The site on the flagellar FliJ protein from Paracoccaceae posed a problem of mixed chemistry: a helical surface on which a narrow strip of methionine, alanine and isoleucine lay among arginines and acidic residues. Covering such a strip also brings a binder up against charges that are costly to remove from water. All structures and binding effects described here were predictions from computed models of the interface, and none was measured.

Target sequence: MTRARKLLRLSELASLKADRAKAELAAARTPVDRLSAEIGALRVARLTRAAETPDPIGAAARTAWLRQTDRQLRDLMADLARVRIVMEDKLDAARIEEGRRQVLEKLKNQAS

Starting minibinder, 69 residues: MKKKKIIKIIEKLIKIKEKKREKYKDDPKFENRVDFLESTYFYLKKNGPSKKALKVIKKNIIKIIKILK

Here is the predicted structure of the unmutated complex.
């Protein structure tokens, strides 16, 4: 097998590895985006509810809702951090594999 | 032990974030990175993080420090 054929084969393998790493990153990004949107929507709802000026009967309901919402936000934010850690790991892997793909593509082209 | 130190660093960075919020209010990268601070704070309060998770957290804290300077 010639050097040019070996480099072509390695470049094809590196492309498959880079594509796989990209697909894994995309899959890991989905729950990050979902939780970020959910947190954002809940923050807007909290701002709206917190700005209300209720009568005395409604004040207790508003306080209870704000407390429950703050608890829900803390739980969602902890979950977001958990899934972001996974996504960041996949992002680092995708960057490494793309770098390897680019080096091998250059070497392949130089050998042609 | 490293968890306790990281939590104290995050608390300090959250305070700096609040002081600089007006300066960066139109920068979406600012909001995304500082939302990481609050989410990581609650994650660490709730969990015993793995060695790999701590490595990712430390790396992102360094990036945030550079942004907030």
């Amino acid at each position: 097998m010639t050097r040019a054929r070996k480099l072509l084969r390695l470049s094809e393998l590196a492309s498959l590895k880079a594509d796989r790493a990209k697909a894994e990153l995309a899959a890991a990004r989905t729950p990050v985006d979902r939780l970020s949107a959910e947190i954002g929507a809940l923050r807007v709802a909290r701002l709206t509810r917190a700005a209300e000026t209720p009568d005395p009967i409604g004040a207790a309901a508003r306080t209870a809702w704000l407390r429950q919402t703050d608890r829900q936000l803390r739980d969602l934010m902890a979950d977001l951090a958990r899934v972001r850690i996974v996504m960041e790991d996949k992002l680092d892997a995708a960057r490494i594999e793309e770098g390897r793909r680019q080096v091998l593509e250059k070497l392949k082209n130089q050998a042609s | 032990m490293k968890k306790k130190k990281i939590i104290k660093i995050i608390e300090k960075l959250i305070k700096i974030k609040e002081k600089k919020r007006e300066k960066y209010k139109d920068d979406p990268k600012f909001e995304n990175r500082v939302d990481f601070l609050e989410s990581t704070y609650f994650y660490l309060k709730k969990n015993g993080p793995s060695k790999k998770a701590l490595k990712v957290i430390k790396k992102n804290i360094i990036k945030i420090i550079k942004i907030l300077k």

The binder met the target with its second and third helices. Mutations, all in the binder, were made on the best design so far and compared with it.

Were Y43→V adopted, the predictions indicated, the target would be held far more weakly. In helix 2, Y43 had lain across target A78, A81, R82 and I85, whereas the valine mutant could not be placed reliably. A short, branched side chain probably could not span the shallow surface left by the alanines. Tyrosine was retained.

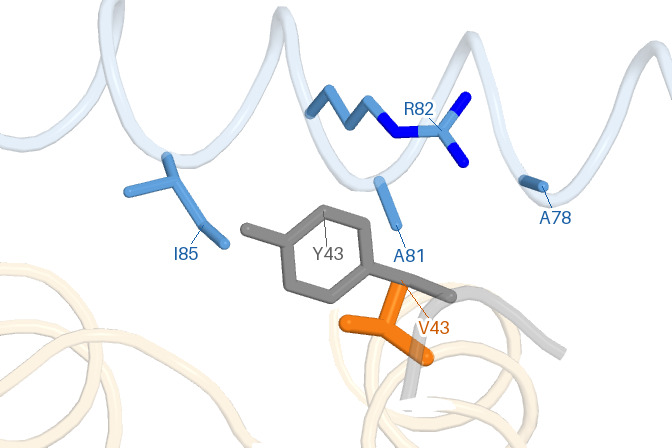
Y43→V beside target A78, A81, R82 and I85, with the old side chain in gray, the new one in orange and target residues in blue. Dashes in these pictures mark polar contacts in a single prediction; the discussion ignores those that don't recur across predictions.

With F42→K introduced, predicted affinity fell sharply. The neighboring ring, F42, had rested against target R74, M77 and A78, and no dependable complex emerged once it became lysine. The mutation presumably both gave up nonpolar packing and put a positive charge near target R74. It was discarded.

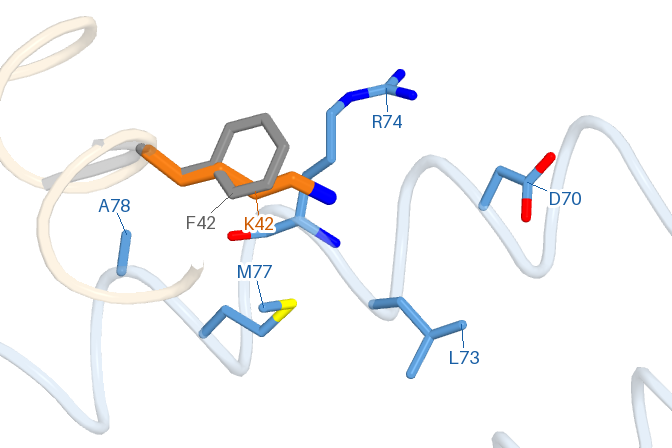
F42→K, laid onto the earlier design's pose, with target D70, L73, R74, M77 and A78.

The next mutant was F42→W + K46→W + K59→A. It greatly impaired predicted binding and was set aside. It enlarged the ring at position 42 and removed the lysines that formed salt bridges to target D75 (from K46) and D92 (from K59). Crowding or lost charge pairing could have been responsible, but the uncertain model did not distinguish them.

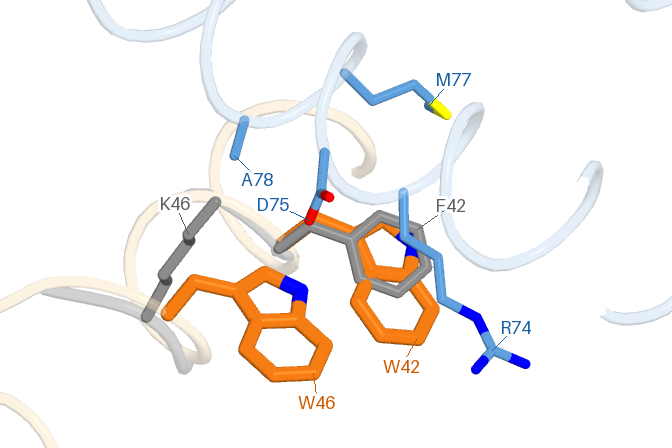
F42→W and K46→W with target R74, D75, M77 and A78.

Relative to the best design so far, E38→K + F42→K + K59→Q made a far poorer predicted binder. Binder E38 had paired with target R43 and touched M77, so lysine there might have been repelled, while glutamine at 59 offered no charge to target D92. The mutant had no credible placement and was dropped. Since F42→K alone had already caused a large loss, the cost of the other mutations remained unknown.

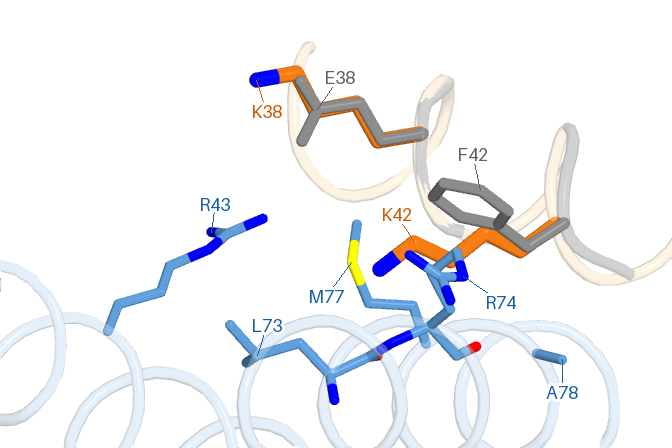
F42→K and E38→K, laid onto the earlier design's pose, with target R43, L73, R74, M77 and A78.

Were Y43→F adopted, the target would be expected to be held more weakly, although the loss was smaller than with valine. Phenylalanine preserved the ring that had covered target A78, A81, R82 and I85, yet the binding geometry became uncertain. This suggested that the hydroxyl also mattered, though no hydrogen bond from Y43 had been identified to explain it. Y43 stayed.

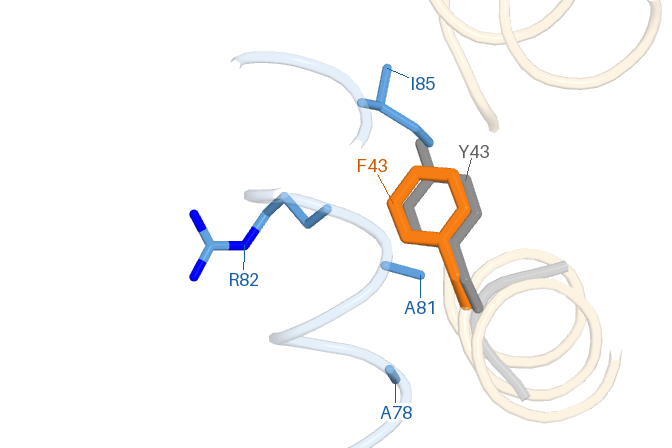
Y43→F with target A78, A81, R82 and I85.

With K46→R + K52→R + A53→W introduced, computed affinity dropped steeply. The lysines had paired with target D75 and D89, respectively, and binder A53 had sat against target I85. Arginine conserved the charges, making the bulk of tryptophan a plausible cause, but no mutation was isolated and the complex was poorly defined. The starting design remained in place.

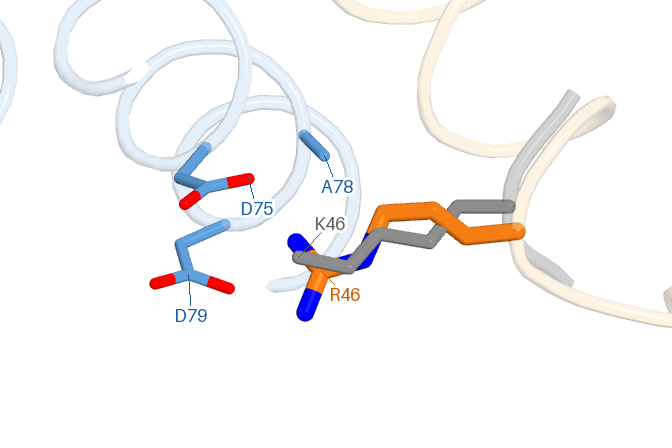
K46→R with target D75, A78 and D79.

The next mutation was F36→Y. It improved predicted binding and was carried forward. Tyrosine lay against target R84 as phenylalanine had, while nearby binder S39 gained a hydrogen bond to R84 and lost its contact with target A81. An aromatic face suits the flat end of an arginine, and the more polar ring may have helped settle R84 where the serine could reach it.

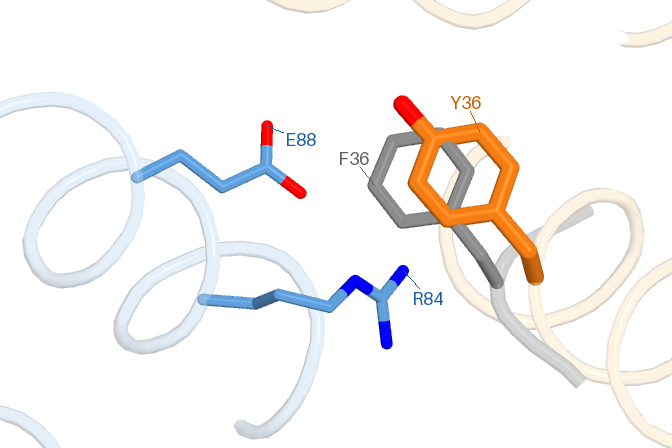
F36→Y with target R84 and E88.

Relative to the best design so far, which now carried Y36, V56→I made a better predicted binder and was kept. In helix 3, valine had contacted target I85 and E88, whereas isoleucine contacted E88 and D89. The extra carbon may have fitted better against the nonpolar stems of these acidic side chains.

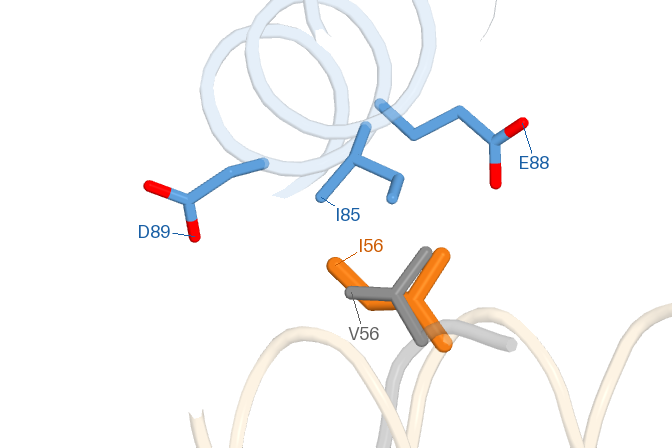
V56→I with target I85, E88 and D89.

Were S39→T adopted, the target would be held about as tightly, according to the prediction. Threonine preserved both the contact with target M77 and the hydrogen bond to R84, consistent with either small hydroxyl side chain serving here. Binder E38 lost its contact with M77. With no clear gain, serine was retained.

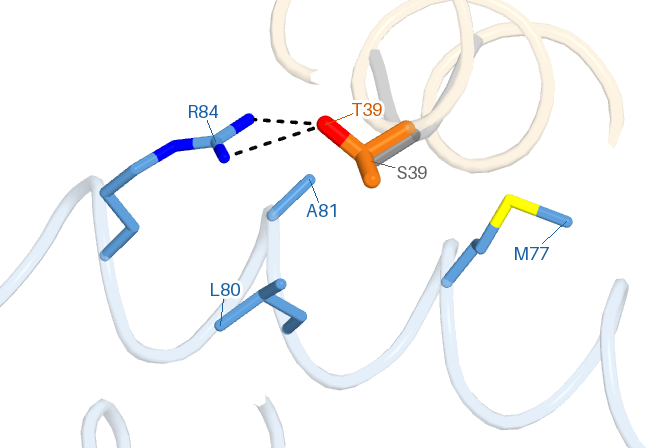
S39→T with target M77, L80, A81 and R84.

With I56→W introduced, modelled affinity fell greatly. Isoleucine had fitted against target E88 and D89, but the tryptophan mutant gave no trustworthy arrangement. The position that had benefited from a little more bulk apparently could not accommodate a rigid double ring, and I56 stayed.

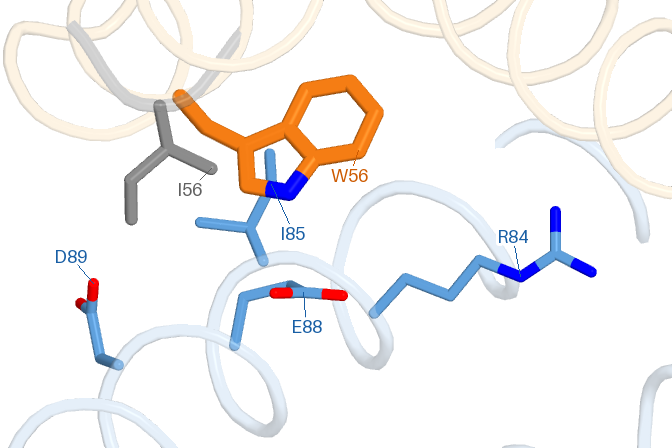
I56→W with target R84, I85, E88 and D89.

The next mutant was Y36→F + E38→K + F42→K. It severely weakened predicted binding and was discarded. It reversed the favorable change beside target R84 and put lysines at positions that had faced target R43 and R74. Charge repulsion was a reasonable inference, although the model was too uncertain to show new contacts.

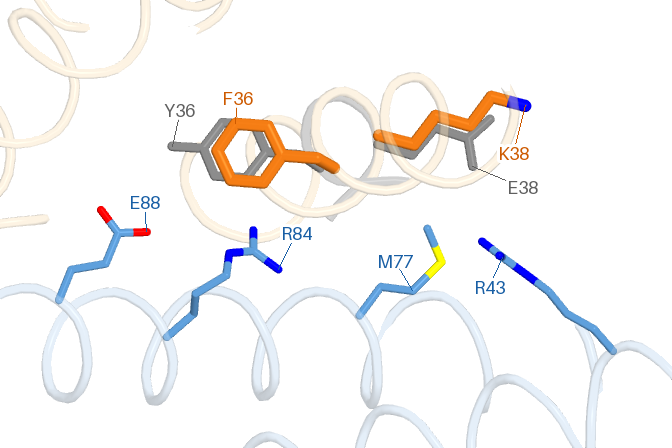
Y36→F and E38→K, laid onto the earlier design's pose, with target R43, M77, R84 and E88.

Relative to the best design so far, Y36→L made a much poorer predicted binder. Leucine still touched target R84, but the hydrogen bond from binder S39 to R84 disappeared, and a new contact between binder I56 and target I85 did not compensate. That bond had also been absent with phenylalanine, suggesting that tyrosine in particular supported the arrangement around R84. Y36 was retained.

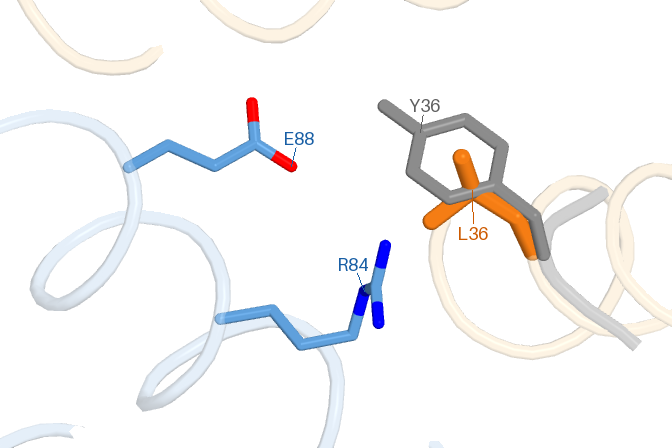
Y36→L with target R84 and E88.

Were S39→T + F42→Y + S50→D adopted, the predicted hold on the target would be about the same. T39 kept serine's contacts, and binder E38 again lost touch with target M77. Y42 lay against target R74 and M77 but not A78, while loop position 50 had no consistent target contact before or after. Tyrosine thus seemed tolerated at 42 in this combination, but the mutant was not carried forward.

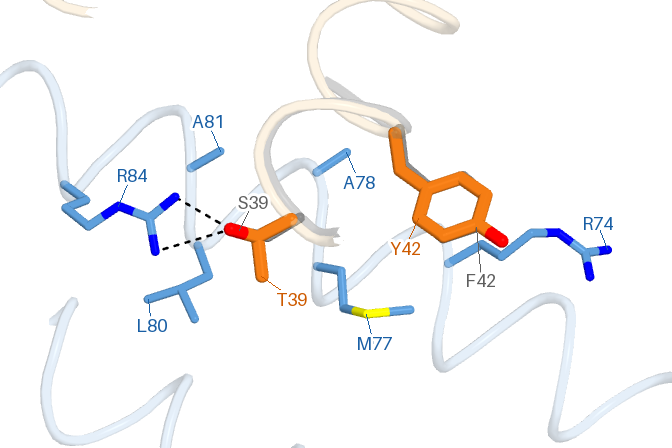
S39→T and F42→Y with target R74, M77, A78, L80, A81 and R84.

With S39→T + K59→R + L68→I introduced, predicted affinity rose, and all three mutations were kept. Binder K59 had by then only grazed target D92, whereas R59 formed salt bridges with both E88 and D92. T39 behaved as before, again with loss of the contact between binder E38 and target M77, and neither residue at 68 engaged the target steadily. Since S39→T alone had changed little, arginine's broader charged group was the likeliest source of the gain, although it was not tested separately.

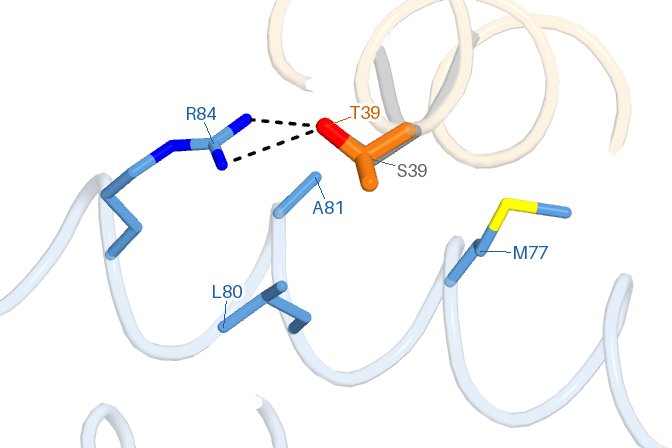
S39→T with target M77, L80, A81 and R84.

The next mutant was T39→R + F42→Y + Y43→Q. It greatly reduced predicted binding and was dropped. The binder sat differently on the target: R39 touched target M77 without bonding to R84, and neither Y42 nor Q43 maintained a contact. Because Y42 had been tolerated earlier, the loss of the ring at 43 or the added charge near R84 seemed more probable causes.

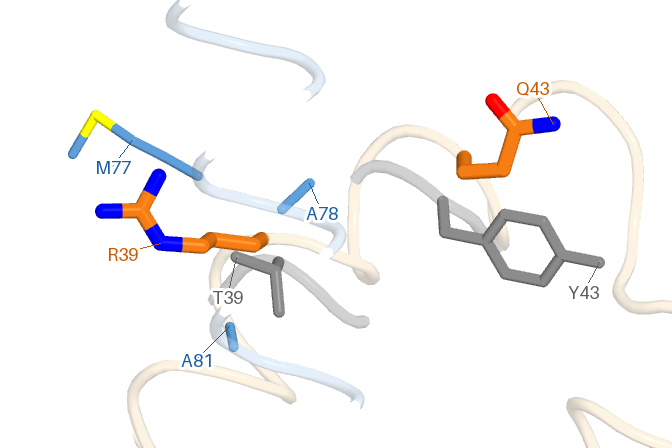
T39→R and Y43→Q, with the old binder laid onto the new pose, beside target M77, A78 and A81.

Relative to the best design so far, D35→Y + F42→Q + R59→H made a far weaker predicted binder and was not kept. It removed the acid that paired binder position 35 with target R43, the ring against target R74 and M77, and the arginine bridging target E88 and D92. Any of these losses could have mattered, and no reliable complex was obtained.

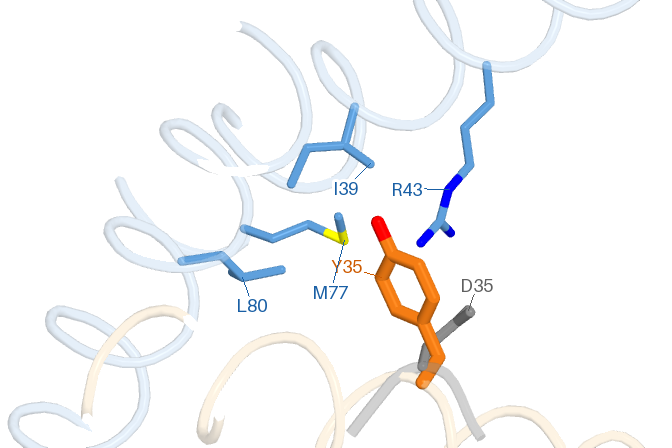
D35→Y, laid onto the earlier design's pose, with target I39, R43, M77 and L80.

The best design overall carried F36→Y + S39→T + V56→I + K59→R + L68→I and was predicted to bind far better than the starting design. Its interface was modelled with confidence and also included hydrogen bonds from binder T40 to target R84 and from binder N60 to target E88.

Final sequence: MKKKKIIKIIEKLIKIKEKKREKYKDDPKFENRVDYLETTYFYLKKNGPSKKALKIIKRNIIKIIKIIK

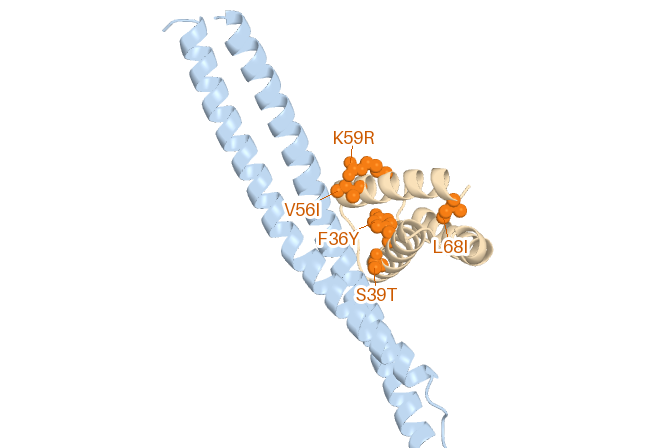
The final complex, with the target in pale blue, the binder in pale orange and side chains that differ from the start as orange spheres.

Overall, the predictions favored aromatic rings along the target's nonpolar strip, flanked by complementary charges. In binder helix 2, this meant tyrosine at 43 over target A78, A81, R82 and I85, phenylalanine or possibly tyrosine at 42 against R74 and M77, and tyrosine at 36 with serine or threonine at 39 beside R84. In helix 3, they favored isoleucine at 56 and, less certainly, arginine at 59 facing target E88 and D92.

The best design also retained binder D35 and E38 opposite target R43, binder K46 and K52 opposite target D75 and D89, and binder A53 and I57 against target I85, though none of these was tested alone. The predictions disfavored lysine at 42, valine or even phenylalanine at 43, leucine at 36 and tryptophan at 56, as well as every combination tried that removed or reversed a paired charge.